Substitutions in a nanobody designed against a putative zinc ribbon domain-containing protein

Target, a putative zinc ribbon domain-containing protein: MMKICIACGMPMSQAADFPDGDESKDYCVYCARPDGMMQSYPEKLEGTVAFLMRTQGFDEKAAREVAVRTLAQLPAWKAVRSE

Starting nanobody, numbered sequentially along the chain: QVQLQESGGGLVQPGGSLRLSCAASGFTFGDDDMYWVRQAPEKGLEWVSTIGADSTTTYYKDSVKGRFTVSRDNAKNTLYLQMNSLKPEDAAQYYCAKLAEYFNEGDNNTNLFAYRGQGTQVTVSS

Backbone model:
């Protein structure tokens, strides 16, 4: 059974996809801190904003809007959104 | 299944105008932010404009601000891009797009705009 990262949606099919190869995790290596714990919402949000600006040429406001909407669809972050 | 179909491209002289349209189906168009992106020959995909589901929140790449206007008609499931004062640098295949369900932040080749149509060509020449 293939796990899906709760924080970014990436399929995790290889040990390398998991933090430190720990296949018991439900989040992927890209959503982990250096110590292996899952990033907080603010950390993930800022990293996603930076990624979109760096790779797609978004200005900050556009990147932030995309990041907020994208993260809101994921299991890890649904409860973080204000009602 | 998500379906997007762009139209309205063509050949125009510098300073000219074109209006692109994008017909959408297979998803709840009014719930999603929509994007215009473009690709020039031998270049990667480049973000141009964003319009929010609310039809009022808009963002533009700096080089097109003041010249391009994005709009949408959620009742008709249609996205538009009005392009004025076109320059040779604007020549590209233009796509309307919806974001992928996920993207890999560790990979610069992530297919962020996985949902897009076949595109419509905009050519600017004197």
């Amino acid at each position: 059974m293939m796990k899906i990262c709760i924080a970014c949606g990436m399929p995790m099919s290889q040990a390398a996809d998991f933090p430190d190869g720990d296949e018991s995790k439900d989040y992927c290596v890209y959503c982990a801190r250096p110590d292996g714990m899952m990033q907080s919402y603010p950390e993930k949000l800022e990293g996603t904003v930076a990624f979109l600006m760096r790779t797609q040429g978004f200005d900050e406001k556009a990147a932030r809007e995309v990041a907020v909407r994208t993260l809101a669809q994921l299991p890890a972050w649904k409860a973080v959104r204000s009602e | 299944q998500v379906q997007l179909q762009e139209s309205g491209g063509g050949l125009v002289q510098p300073g000219g105008s074109l209006r692109l349209s994008c017909a959408a189906s297979g998803f709840t168009f009014g719930d999603d932010d929509m994007y215009w992106v473009r690709q020039a020959p031998e270049k990667g995909l480049e973000w141009v404009s964003t319009i929010g589901a609310d039809s009022t929140t808009t963002y533009y790449k700096d080089s097109v601000k003041g010249r391009f206007t994005v709009s949408r008609d959620n009742a008709k499931n249609t996205l538009y891009l009005q392009m004025n004062s076109l320059k040779p640098e604007d020549a590209a295949q233009y796509y309307c797009a919806k974001l992928a369900e996920y993207f890999n932040e560790g990979d610069n080749n992530t297919n962020l705009f996985a949902y897009r149509g076949q595109g419509t060509q905009v050519t600017v020449s004197s």

All structures and outcomes here come from computational predictions of the interface, not from measurements.

1. D32R/Y59H/N104G ranks worse than the starting design, which remains the incumbent. Binder Y59 in CDR2 lies against target helix residues K61, A62 and E65, N104 in CDR3 meets target Y30, and D32 has no steady partner. Smaller side chains at 59 and 104 may cost packing, but the variant has no reliable pose and no substitution is isolated.

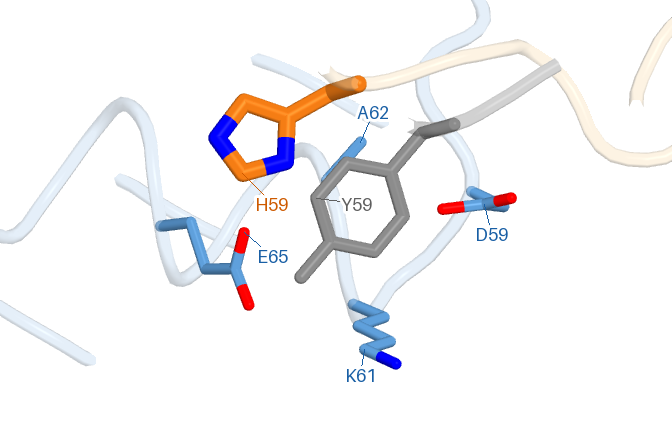
Y59H beside target K61, A62 and E65, with the old side chain gray, the new one orange and target residues blue. Throughout, dashed lines are the polar contacts of just the one model drawn; the text follows the consensus of the predictions, so the two can differ.

2. D32E/F103W/D107E ranks about level with the incumbent and is not kept. Tryptophan retains F103's contacts with target T48, F51 and T70 and adds target L52. Meanwhile, binder E105 loses its salt bridge to target K44 and its hydrogen bond to the T48 backbone, so gains and losses may cancel.

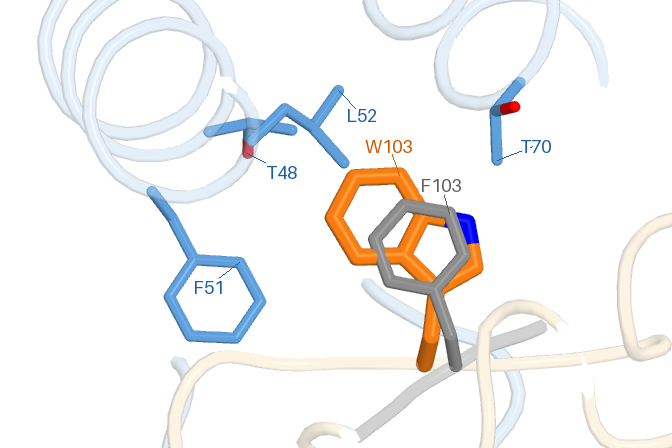
F103W among target T48, F51, L52 and T70.

3. Y102H leaves the ranking essentially unchanged, and the tyrosine stays. This CDR3 residue covers target strand residues G9, M10 and P11, whereas histidine reaches only G9. New contacts from binder N104 to target C8 and binder F113 to target Q56 may compensate.

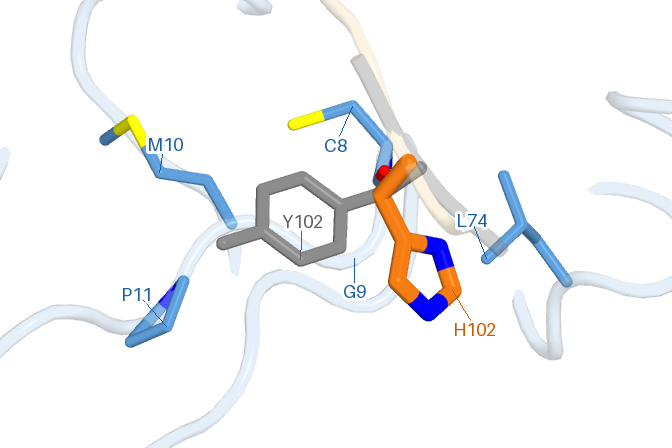
Y102H near target G9, M10 and P11.

4. With Y102H/N104F/F113L, the design ranks worse. It cannot be placed confidently on the target. Since Y102H alone is tolerated, suspicion falls on the bulky ring introduced beside target Y30, the loss of binder F113's aromatic contact with target F58, or the combination.

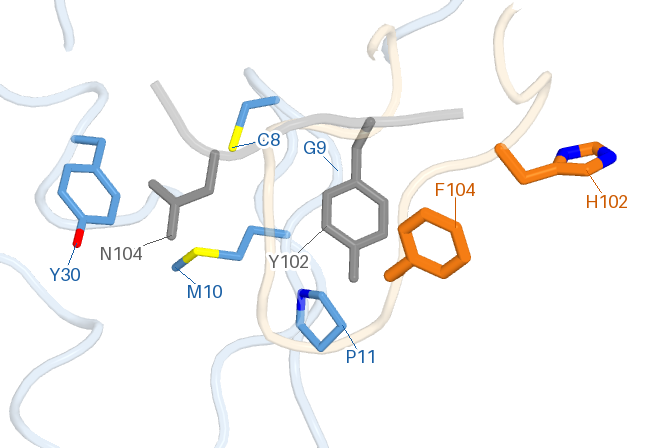
Y102H and N104F overlaid on the incumbent's pose, with target G9, M10, P11 and Y30.

5. E105K ranks worse. In the incumbent, this CDR3 glutamate forms a salt bridge with target K44, hydrogen-bonds to T48 and rests against F51. The variant has no dependable pose, but a positive charge would plausibly be repelled by K44.

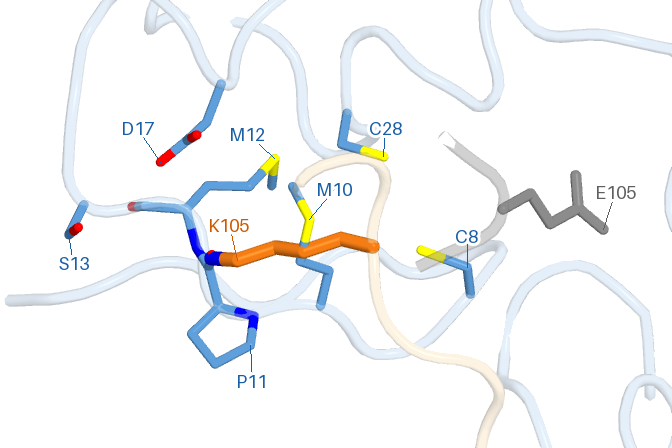
E105K overlaid on the incumbent's pose, with target C8, M10, P11 and M12.

6. E105R also ranks worse. Arginine makes the same charge reversal near target K44 and again leaves the pose uncertain. The two trials suggest that positive charge is unwelcome here, which is a narrower claim than saying glutamate is required.

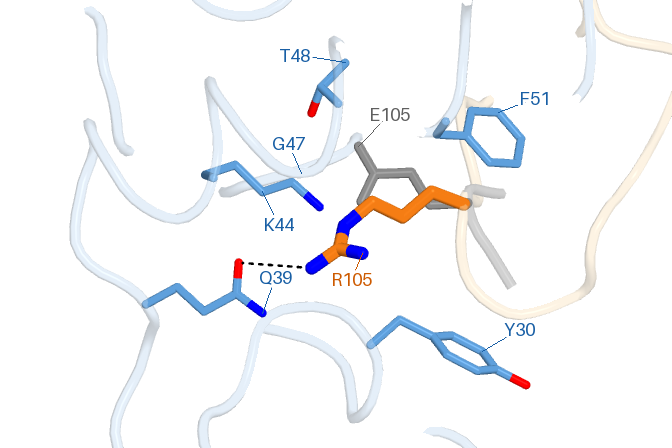
E105R with target K44, T48 and F51.

7. Y102H/N104G/G106D comes out worse than the incumbent. Binder N104 gives up the side chain that meets target Y30, and G106, which only grazes Y30, acquires a charge. Moving a glycine could also reshape CDR3, though there is no trustworthy pose to check this against.

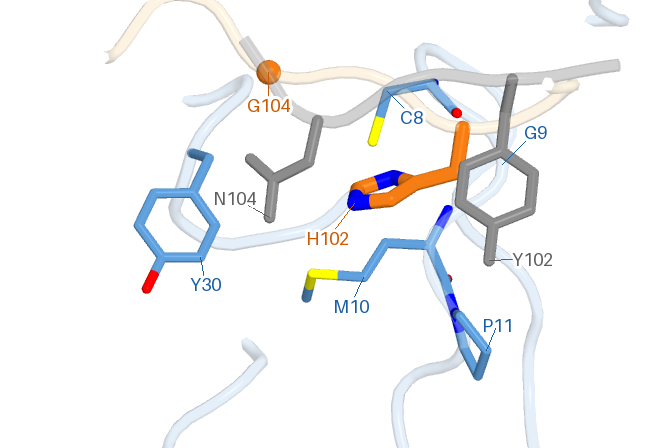
Y102H and N104G near target G9, M10, P11 and Y30.

8. Y35L ranks worse, so the starting design still stands. This CDR1 tyrosine contacts target F58 and V66, spanning a loop and a helix. The variant's placement is unresolved, but leucine is hydrophobic too, so the ring's reach or flat shape probably matters.

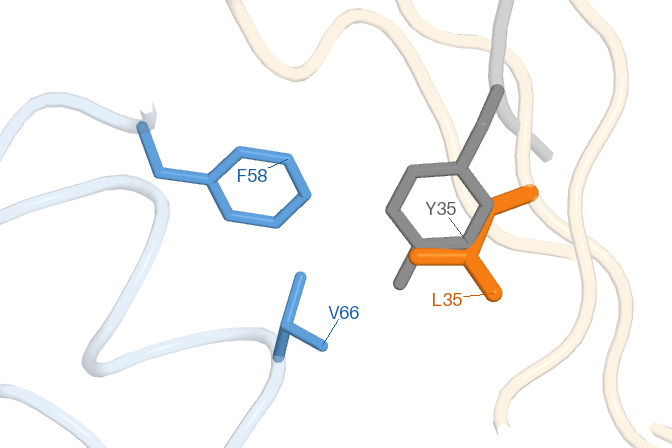
Y35L beside target F58 and V66.

9. G52F ranks better and becomes the incumbent. The CDR2 glycine has no steady contact, while phenylalanine lies against target R69, probably filling unused space along the arginine's long side chain. Elsewhere, binder N104, D107 and F113 gain contacts with target C8, Y30 and Q56, respectively, although binder E105 loses its hydrogen bond to the target backbone.

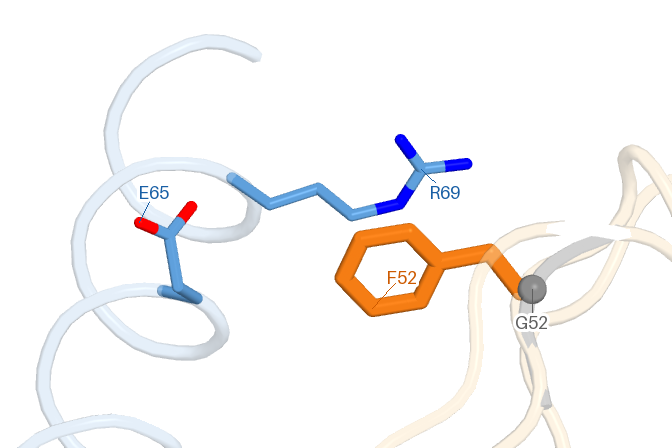
G52F near target E65 and R69, with the old binder overlaid on the new pose.

10. F103W on its own makes no real difference to the ranking and is dropped. In this background, either ring contacts target T48, F51, L52 and T70, so the extra bulk brings no new partner.

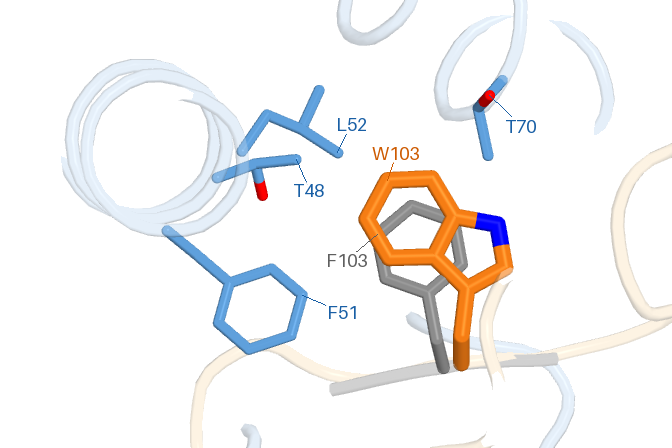
F103W surrounded by target T48, F51, L52 and T70.

11. L112V ranks better and joins G52F in the incumbent. At this CDR3 position, valine keeps leucine's contacts with target L52 and Q56 and adds F51. The shorter, branched side chain may let the surfaces settle together more closely. Binder K61 also gains a salt bridge to target D59 and a hydrogen bond to the G57 backbone, while binder T110 loses contact with target F51.

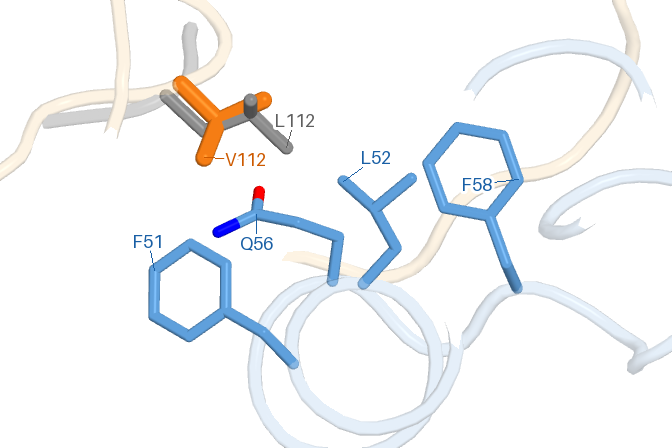
L112V with target F51, L52, Q56 and F58.

12. A53W/Y102V/F103S ranks far worse. Two CDR3 rings disappear together: Y102 from the target strand, and F103 from target F51, L52 and T70. A large ring also arrives where binder A53 skims target R69. Lost aromatic packing is a likely cause, but no credible pose emerges and the three effects cannot be separated.

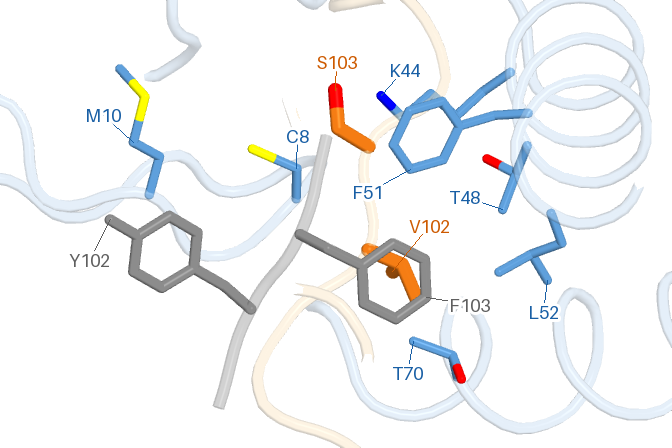
Y102V and F103S overlaid on the incumbent's pose, with target M10, F51, L52 and T70.

13. A53S ranks about the same and is not carried forward. Both alanine and serine merely brush target R69, and the added hydroxyl finds no hydrogen-bond partner on the target.

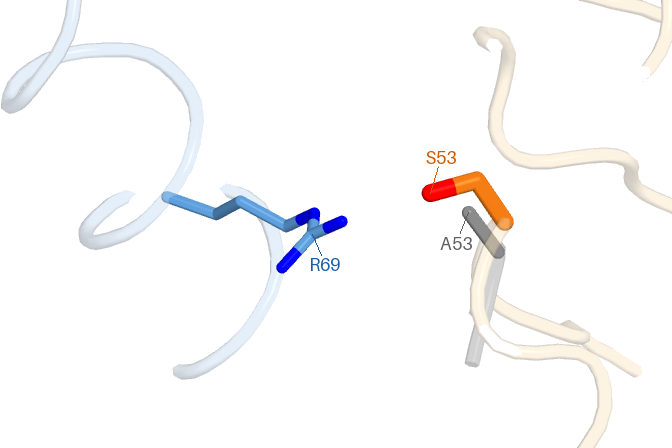
A53S next to target R69.

14. F52Y roughly ties with the incumbent, which keeps its phenylalanine. Tyrosine preserves the contact with target R69 and adds a hydrogen bond to E65. Binder N104 gains one to target K44, while binder Y59 loses contact with target A62. The new bonds may do little more than replace bonds to water.

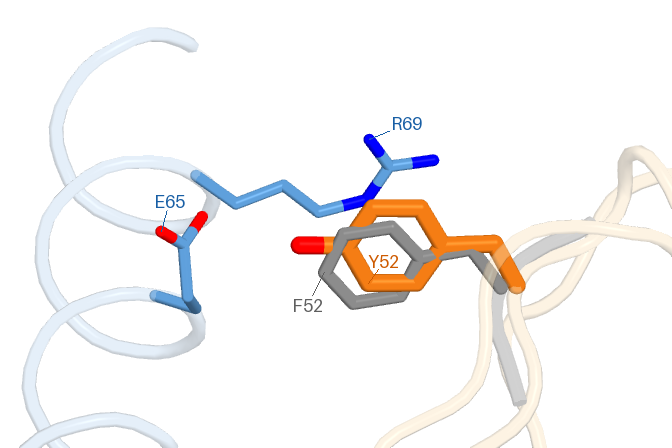
F52Y beside target E65 and R69.

15. F52L/A100K/E105G ranks better, and all three substitutions are carried forward. Binder L52 contacts target E65 as well as R69, K100 has no steady partner, and G105 gives up the salt bridge to target K44. Binder Y59 gains a hydrogen bond to target E65, and binder W47 and F103 reach target G57 and V66, respectively, though binder K61 loses its polar links. Glycine may let CDR3 settle differently, but no single substitution can take the credit. The glutamate is evidently dispensable in this combination.

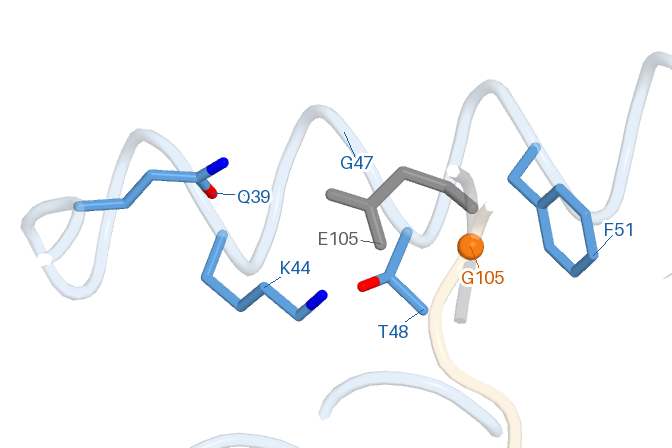
E105G near target K44, G47, T48 and F51.

16. F103W, applied to this incumbent, ranks far worse. Tryptophan touches the same target residues as phenylalanine, but its neighbours change. Binder N104 trades target M10 for C8 and loses its backbone hydrogen bond to target K44, and binder D107 loses its salt bridge to target R54. A ring tolerated in earlier backgrounds now seems to displace the surrounding loop.

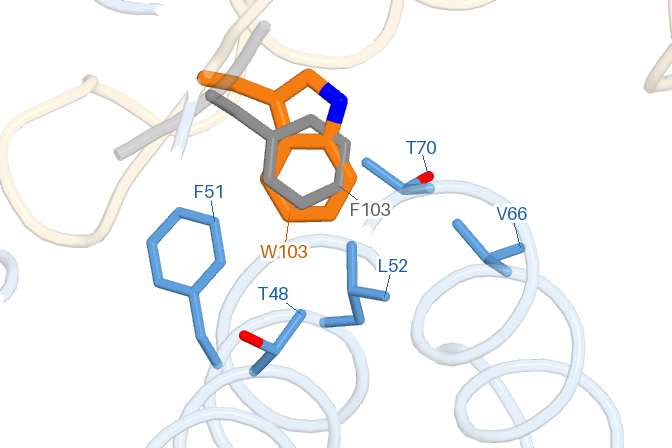
F103W among target T48, F51, L52, V66 and T70.

17. N108I ranks worse, leaving the incumbent in place. This CDR3 position swaps a glancing contact with target Y30 for equally light ones with F51 and T55. Binder F103 loses target V66, and binder N104 again shifts from target M10 to C8 and loses its bond to K44. The asparagine may therefore matter mainly for loop shape.

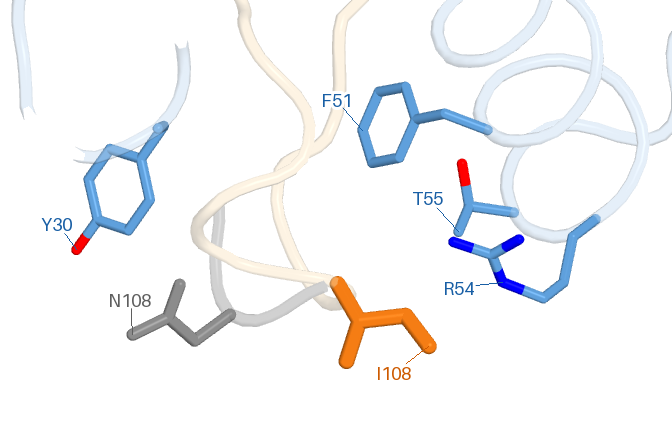
N108I with target Y30, F51, R54 and T55.

The best design comes from trial 15. It carries G52L/A100K/E105G/L112V relative to the start, ranks far better than that design, and has a confidently predicted interface.

Final sequence: QVQLQESGGGLVQPGGSLRLSCAASGFTFGDDDMYWVRQAPEKGLEWVSTILADSTTTYYKDSVKGRFTVSRDNAKNTLYLQMNSLKPEDAAQYYCAKLKEYFNGGDNNTNVFAYRGQGTQVTVSS

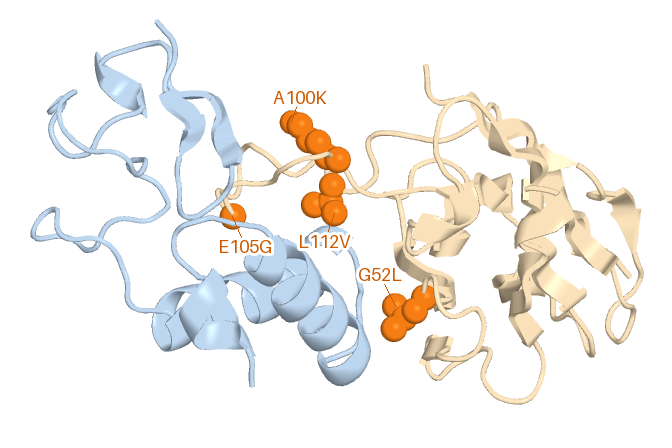
The final complex, with the target pale blue, the binder pale orange and side chains that differ from the start as orange spheres.

The predictions favor a binder that covers the target's hydrophobic helical surface with closely fitted side chains. Binder F103 sits among target T48, F51, L52, V66 and T70, with a compact valine at 112 against target F51, L52 and Q56. The binder aromatics Y35, W47 and F113 gather around target F58, and Y102 covers the target strand, where histidine is also tolerated. In CDR2, Y59 lies along the target helix, and position 52 does better with leucine or an aromatic ring against target R69 than with glycine.

The favored polar contacts are salt bridges from binder D33 to target R69 and binder D107 to target R54, plus hydrogen bonds from the binder backbone to target K44 and Q56. The predictions argue against positive charge at binder position 105, leucine at 35, isoleucine at 108 and, in the final loop, tryptophan at 103. Replacing N104 or removing both rings at 102 and 103 also looks risky, though that evidence comes only from combined substitutions.